How does an antibody grip a surface crowded with carboxylates? This site on the bacterial XisI protein spreads glutamates and aspartates across helices and loops, among glutamines, a lysine and a few nonpolar side chains. Covering polar groups strips away their water, a cost the binder must repay.

Target sequence: MDKLNQYQTIIQDLLLEHAKTKPAYGDIEVDVSFDAERHHYQIWHTGWLQKRWVHHCPMHFTIRNNKIWLLANSTEYDLAQELVEQGVPKQDIVLGFHPSYMRELSDYAVG

Starting antibody Fv: VH: EVQLQQSGPELEKPGASVKISCKASGYTFTIGRINWVKQSNGKSLEWIGNILPAFDRTSYNQKFKGRATLTVDKSSSTAYMQLKSLTSEDSAVYYCARNYRFSSVLAYWGQGTTLTVSS VL: DIQMTQSPASLSASVGETVTITCRASKNIGKFLAWYQQKQGKSPQLLVYNSKILNEGVPSRFSGSGSGTQFSLKINSLQPEDFGSYYCQHYYIPPYTFGGGTKLEIK

In silico complex, binder last:
Amino acid sequence: MDKLNQYQTIIQDLLLEHAKTKPAYGDIEVDVSFDAERHHYQIWHTGWLQKRWVHHCPMHFTIRNNKIWLLANSTEYDLAQELVEQGVPKQDIVLGFHPSYMRELSDYAVG
Amino acid sequence: EVQLQQSGPELEKPGASVKISCKASGYTFTIGRINWVKQSNGKSLEWIGNILPAFDRTSYNQKFKGRATLTVDKSSSTAYMQLKSLTSEDSAVYYCARNYRFSSVLAYWGQGTTLTVSS
Amino acid sequence: DIQMTQSPASLSASVGETVTITCRASKNIGKFLAWYQQKQGKSPQLLVYNSKILNEGVPSRFSGSGSGTQFSLKINSLQPEDFGSYYCQHYYIPPYTFGGGTKLEIK
Repeated sequence: MDKLNQYQTIIQDLLLEHAKTKPAYGDIEVDVSFDAERHHYQIWHTGWLQKRWVHHCPMHFTIRNNKIWLLANSTEYDLAQELVEQGVPKQDIVLGFHPSYMRELSDYAVG
Repeated sequence: EVQLQQSGPELEKPGASVKISCKASGYTFTIGRINWVKQSNGKSLEWIGNILPAFDRTSYNQKFKGRATLTVDKSSSTAYMQLKSLTSEDSAVYYCARNYRFSSVLAYWGQGTTLTVSS
Repeated sequence: DIQMTQSPASLSASVGETVTITCRASKNIGKFLAWYQQKQGKSPQLLVYNSKILNEGVPSRFSGSGSGTQFSLKINSLQPEDFGSYYCQHYYIPPYTFGGGTKLEIK
């Protein structure tokens, strides 16, 4: 199987499952945004929490050079480990929200 | 403190099915994976698979896929492993185990459930 | 699947001796190796993870080493409570396979 197609499928399935859960408070919409041409896969939260406008991307993946880049995770879930449990090797996962020196200290790829 | 309490010993006939339970406490059940491990002949350890309770998301050792089914009951914080089409080779002790968060290392273990399959 | 080859299968030693158990992975697993101790009639218990990190409450006479494909568990100044079985396991990518075990018997 093409590695790119495999990783795209894993990411989309993961995000679709996470998107089924709405925030407990507020009038918040949860939407997925998949750009398969440029390989950006996101969940968005938009709406009102009391008097505050919420516009926030809690989960964001991209695929670059046959590696999965985790660009945002503001959830309590270990999204990188969820990829591992679905068969993505750790050397194909980059914690993109960390600077290079922190990625060198992690269990995942630097780039 | 994380605790995993398993159901009691099982005695079954070949061809039957069995369902072993693992009740968890001391952590947020929905985000913690429950792993299952088989120990044969008091020695050999085999990872069967795990489940993420929030989504019923499973990962199986291919050796057990199709024969083992992992499920959860979120309301009771209980994980289950079902084995179908039992043979004498399924006689073993079965453990549930919880990994550390952010890792798959098995940090917390249930007491084990002995399954005996005899004709 | 990544196979874990553990040796020796059994080992006898006296109190106070130093023993070493080894584990070889069929593929590079980085540092993602754990060691478990199992005493007779009990569940396995985590001793070492990430190849070298002692789990909470584990005596400092235990030490883990290695990375990639070759790993060791060393027990310095062996105590009577150290007898039992020892297993390595990788957790790099599923399936998370175990070594065959080492039974440590105290003379």

Every structure and effect described here rests on a computed prediction of the interface, not on measurement. Binder residues are marked HC (heavy chain) or LC (light chain), and unmarked residues belong to the target. Numbering is sequential along each chain rather than by an antibody scheme. The parent is the best design so far.

## Variant 1

Problem: How would binding shift with HC R57->I and LC Y92->Q? The arginine forms a salt bridge with E17 and a hydrogen bond to the D13 backbone. The tyrosine rests on K90 and hydrogen-bonds to Q91.

Solution: It is predicted to weaken greatly, so the parent stays. No reliable pose emerges. Isoleucine cannot supply the arginine's polar bonds, but either substitution could be responsible.

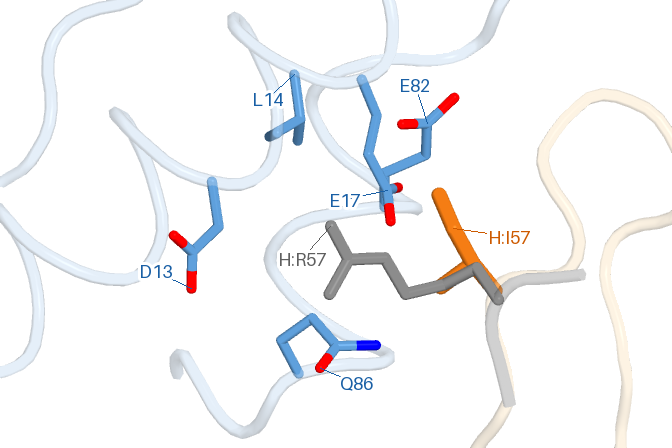
HC R57->I is overlaid on the parent's pose near D13 and E17, with the old side chain gray, the new one orange and target residues blue. The close-ups each come from a single predicted structure, whose polar contacts are dashed; the discussion ignores those that don't recur across predictions.

## Variant 2

Problem: What is the net effect of HC R57->V with LC Y91->Q? The arginine engages D13 and E17, while the tyrosine only grazes K90.

Solution: A large predicted loss in binding, and neither is kept. The new contacts are uncertain. Two setbacks now share the removal of HC R57, which suggests, without isolating it, that arginine suits these acidic surroundings.

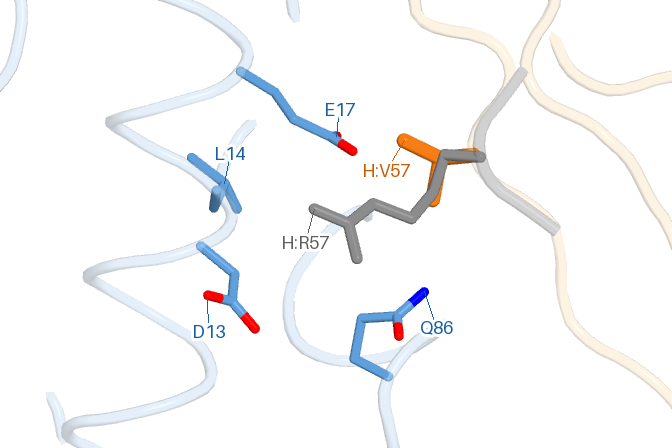
HC R57->V is overlaid on the parent's pose near D13 and E17.

## Variant 3

Problem: If the parent acquires LC Y92->H and LC I93->V, which way would binding move? The tyrosine contacts K90 and Q91, and the isoleucine covers G87 and P89.

Solution: Downward, by prediction, so the parent stands. The pose is unreliable, but both replacements are smaller and may cover this target loop less well.

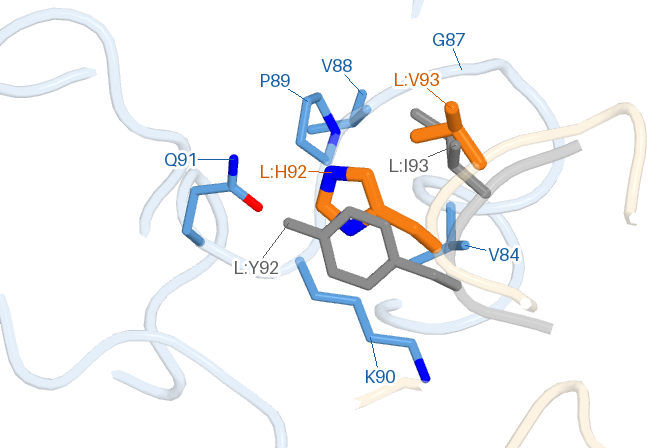
LC Y92->H and LC I93->V appear with G87, P89, K90 and Q91.

## Variant 4

Problem: HC R101 hydrogen-bonds to the E76 backbone. Would HC R101->H tighten or loosen the grip?

Solution: It loosens the predicted grip sharply and is dropped. Without a dependable pose, the contacts cannot say whether the trouble is arginine's absence or histidine's presence.

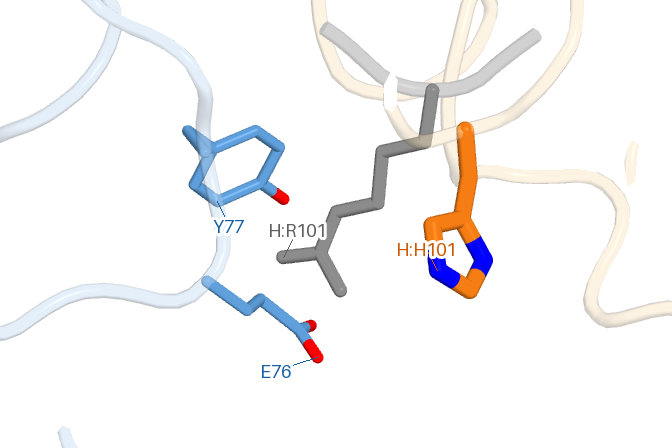
HC R101->H is overlaid on the parent's pose beside E76 and Y77.

## Variant 5

Problem: Is the combination of HC R101->P, LC Y91->D and LC P94->V beneficial, detrimental or neutral? In the parent, the arginine bonds to the E76 backbone, the tyrosine skims K90, and the proline lies against V84 and E85.

Solution: Beneficial, as computed, and all three carry forward. LC D91 forms a salt bridge and a backbone hydrogen bond with K90, LC V94 touches E85, and HC P101 makes no lasting contact. Nearby, HC R57 pairs with E82, while HC S104 loses its bonds to Q81 and E85. Matching the lysine's charge is a plausible source of the gain, though no substitution is isolated. The E76 bond is evidently dispensable here.

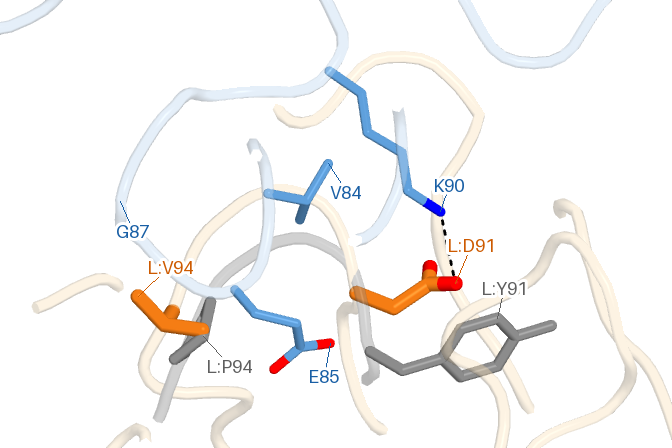
LC P94->V and LC Y91->D appear with V84, E85 and K90.

## Variant 6

Problem: How would binding respond to HC R33->L and LC V94->S? The arginine lies along Q81 and E85, and the valine also meets E85.

Solution: It is expected to weaken severely, leaving the parent in place. No trustworthy pose results. Losing a positive charge beside an acidic helix may hurt, as may losing valine's nonpolar surface.

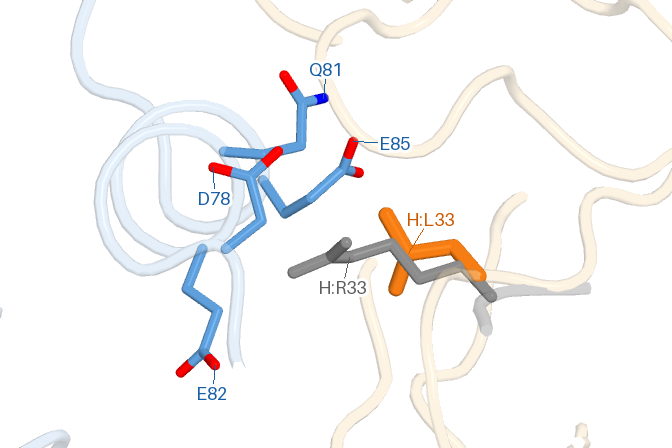
HC R33->L is overlaid on the parent's pose near Q81, E82 and E85.

## Variant 7

Problem: LC F32 sits against K90, Q91 and D107. What is the net effect of LC F32->Y?

Solution: A net gain in predicted binding, giving a new parent. The ring still meets K90 and D107, and a hydrogen bond forms to the D107 backbone. The added hydroxyl probably supplies a polar anchor while preserving the ring's fit.

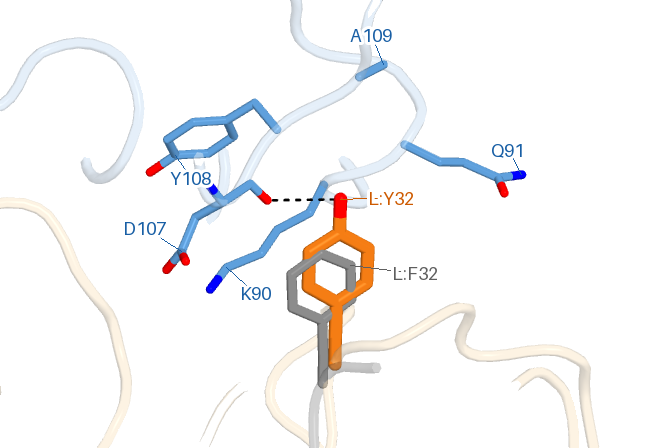
LC F32->Y appears with K90, Q91 and D107.

## Variant 8

Problem: LC V94 touches E85. If the parent acquires LC V94->Y, where would binding go?

Solution: Far downward, the prediction says, so valine stays. The tyrosine cannot be placed with confidence, but it may be too bulky for a space that accepts proline or valine.

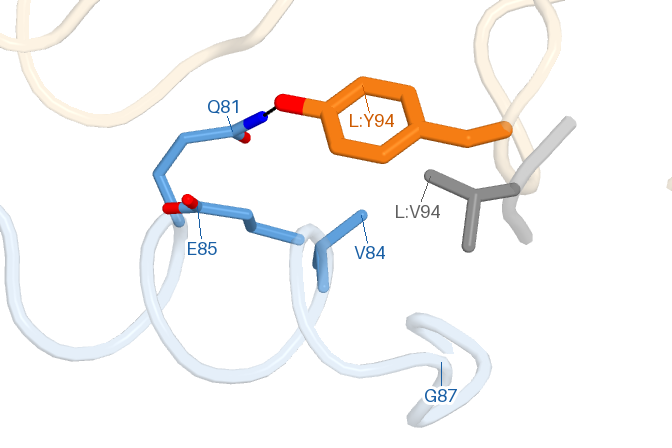
LC V94->Y appears with Q81, V84 and E85.

## Variant 9

Problem: Would LC Y32->M tighten or loosen the grip? The tyrosine rests on K90 and D107 and bonds to the D107 backbone.

Solution: It loosens the modelled grip greatly, and tyrosine is retained. Methionine reaches both residues but lacks the hydrogen bond. Since tyrosine also beats phenylalanine, a hydroxyl held on a rigid ring seems to matter.

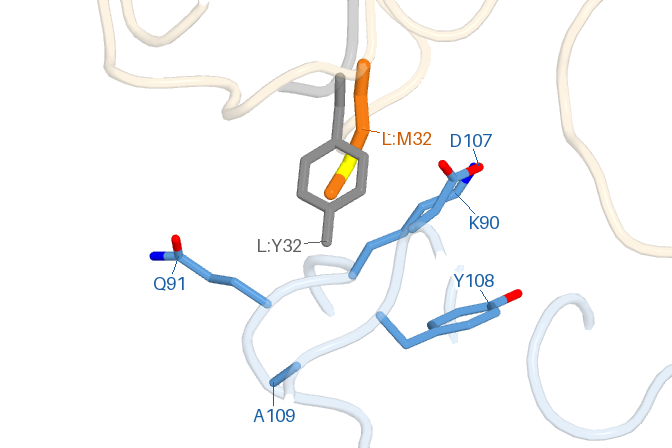
LC Y32->M appears with K90, Q91 and D107.

## Variant 10

Problem: Which label fits HC S59->D with HC S104->T: beneficial, detrimental or neutral? The serines hydrogen-bond to the E85 backbone and to K90, respectively.

Solution: Strongly detrimental in the prediction, so both serines remain. The pose is uncertain. Aspartate could repel E85, and threonine's extra methyl could crowd its neighbors.

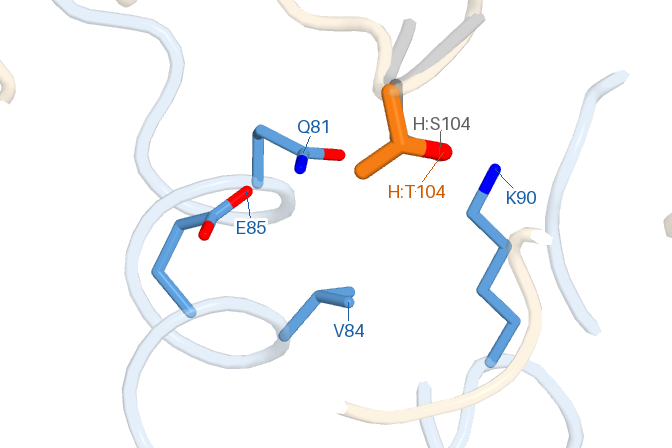
HC S104->T is overlaid on the parent's pose near Q81, E85 and K90.

## Variant 11

Problem: How would binding shift with HC N99->R and HC F102->K? The asparagine has no stable target contact, while the phenylalanine meets D78 through packing and a backbone hydrogen bond.

Solution: It is predicted to strengthen, and both join the parent. HC R99 forms a salt bridge with D78 and lies along Q81, while HC K102 merely brushes D78 and D107. HC R33 replaces HC R57 as the partner of E82. Extra positive charge probably suits this acidic patch, though each substitution's share is unknown.

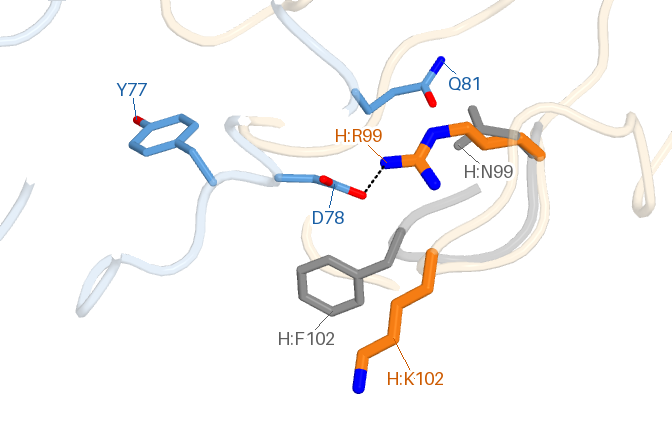
HC F102->K and HC N99->R appear with Y77, D78 and Q81.

## Variant 12

Problem: HC I31 covers E76 and Y77. What is the net effect of HC I31->G?

Solution: A net loss in computed binding, so isoleucine stays. Glycine scarcely reaches Y77. Lost packing is the likely cause, perhaps compounded by a more flexible loop.

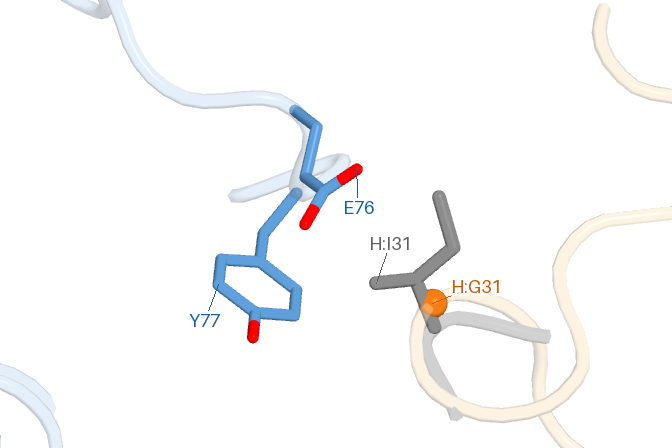
HC I31->G appears with E76 and Y77.

## Variant 13

Problem: If the parent takes on HC L52->D and LC G30->V, which way would binding move? The leucine only grazes E82, and the glycine has no regular target contact.

Solution: Downward, as modelled, and the parent is unchanged. LC V30 meets Q91. HC D52 touches and hydrogen-bonds to Y77 but sits close to E82, and HC A54 loses its Y77 contact. Repulsion between the carboxylates may outweigh the additions.

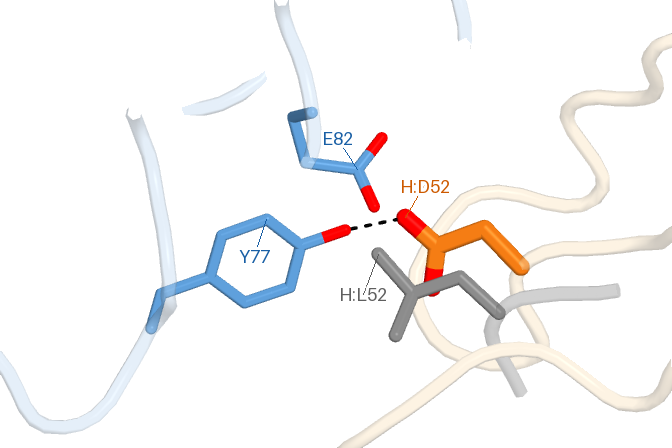
HC L52->D appears with Y77 and E82.

## Variant 14

Problem: LC D91 forms a salt bridge with K90, although the like-charged D107 is close. Would LC D91->W tighten or loosen the grip?

Solution: A much looser grip is predicted, so aspartate stays. Tryptophan hardly contacts K90, and LC Y32 loses a hydrogen bond to Q91. The charge pair appears to be worth more than relief from D107.

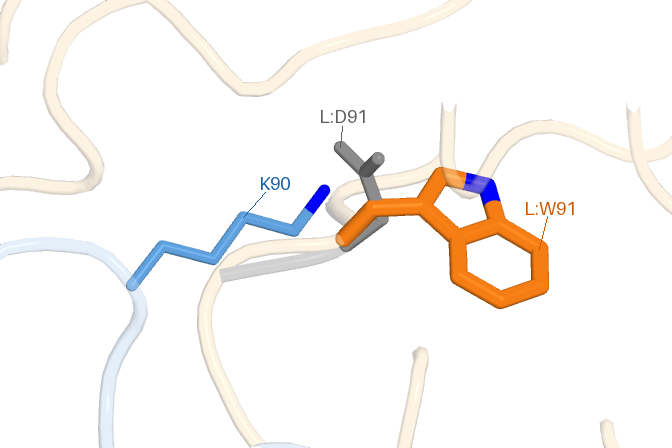
LC D91->W appears beside K90.

## Variant 15

Problem: Is LC G30->V with LC I93->M beneficial, detrimental or neutral? The glycine makes no consistent contact, and the isoleucine rests on G87 and P89.

Solution: Beneficial, by prediction, and both are adopted. LC V30 lies against Q91, while LC M93 keeps only the P89 contact. Added coverage of Q91 may help, but the same valine occurs in the unsuccessful variant 13, and neither substitution is tested alone.

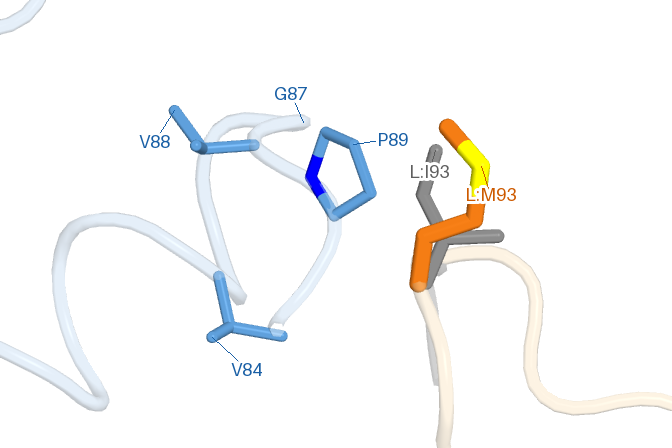
LC I93->M appears with G87, V88 and P89.

## Variant 16

Problem: How would binding change with HC S103->T, LC Y32->F and LC M93->T? The serine skims K90 and D107, and the methionine covers P89. The tyrosine lies against K90, Q91 and D107, hydrogen-bonding to the last two.

Solution: It is expected to weaken sharply, and none is kept. HC T103 brushes Q81 and D107, and LC T93 still meets P89. LC F32 touches K90 and D107 but loses both hydrogen bonds. Variant 7 suggests the missing hydroxyl explains at least part of the loss.

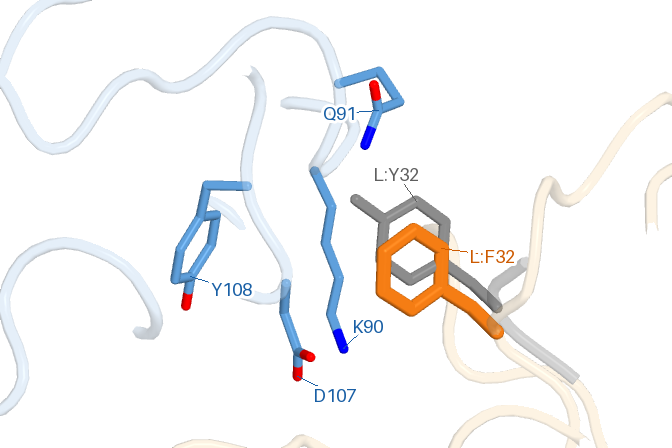
LC Y32->F appears with K90, Q91 and D107.

## Variant 17

Problem: What is the net effect of HC R99->N with LC D91->Y? The arginine pairs with D78 and touches Q81, and the aspartate pairs with K90.

Solution: A large loss in predicted binding, so the parent stands. HC N99 holds no stable contact, LC Y91 simply rests on K90, and HC R33 loses its salt bridge with E82. The vanished charge pairs are the likely explanation.

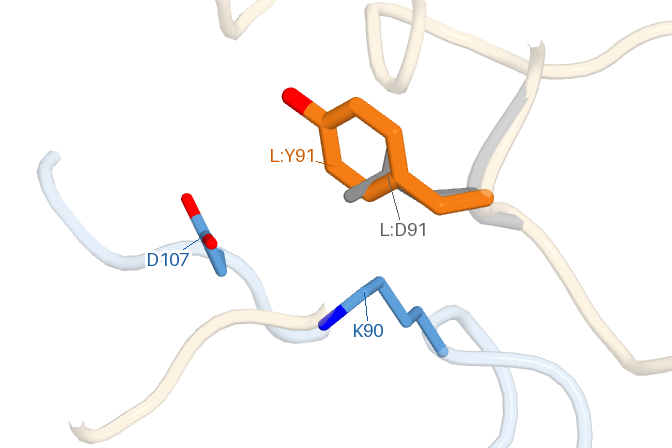
LC D91->Y appears with K90 and D107.

## Variant 18

Problem: HC R33 forms a salt bridge with E82 and lies against E85. With HC R33->N, which way would binding move?

Solution: Probably nowhere: the prediction is about flat, and the parent is retained. HC N33 hydrogen-bonds to E85 and HC R57 takes over the E82 salt bridge, while LC Y96 loses its E85 contacts. The neighboring arginine may compensate for the missing one.

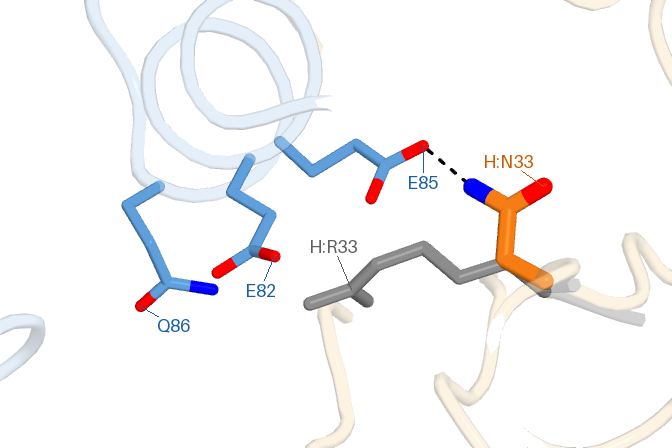
HC R33->N appears with E82, E85 and Q86.

## The resulting design

Variant 15 is the best overall, with a confidently modelled interface and far better predicted binding than the start. It carries HC N99->R, HC R101->P, HC F102->K, LC G30->V, LC F32->Y, LC Y91->D, LC I93->M and LC P94->V.

Final sequence: VH: EVQLQQSGPELEKPGASVKISCKASGYTFTIGRINWVKQSNGKSLEWIGNILPAFDRTSYNQKFKGRATLTVDKSSSTAYMQLKSLTSEDSAVYYCARRYPKSSVLAYWGQGTTLTVSS VL: DIQMTQSPASLSASVGETVTITCRASKNIVKYLAWYQQKQGKSPQLLVYNSKILNEGVPSRFSGSGSGTQFSLKINSLQPEDFGSYYCQHDYMVPYTFGGGTKLEIK

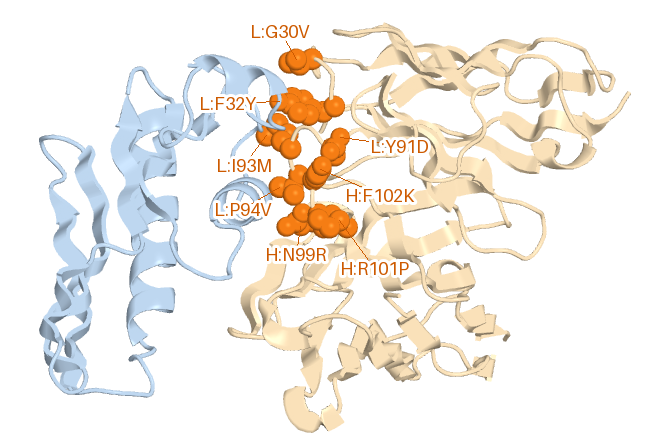
The final complex shows the target in pale blue and the binder in pale orange, with side chains that differ from the start as orange spheres.

## What this target wants

The predictions favor charges matched locally: arginine at HC 99 against D78, an arginine at HC 33 or HC 57 within reach of E82, and aspartate at LC 91 against K90. Single substitutions give the clearest support to that aspartate, to tyrosine at LC 32 with its bond to the D107 backbone, and to a nonpolar side chain at HC 31 over E76 and Y77.

Around these anchors, the favored design offers E85 hydrogen bonds from HC N50, HC S59 and LC Y96, lays HC F55 against E17, H18 and Y77, and covers P89 and Q91 with LC V30, LC Y92 and LC M93. Their individual contributions are untested.

The predictions disfavor large aromatics at LC 91 and LC 94, glycine at HC 31, and histidine at HC 101. Less certainly, since the evidence comes from paired substitutions, they also disfavor aliphatic replacements for HC R33 or HC R57, and new carboxylates at HC 52 or HC 59, beside the target's own.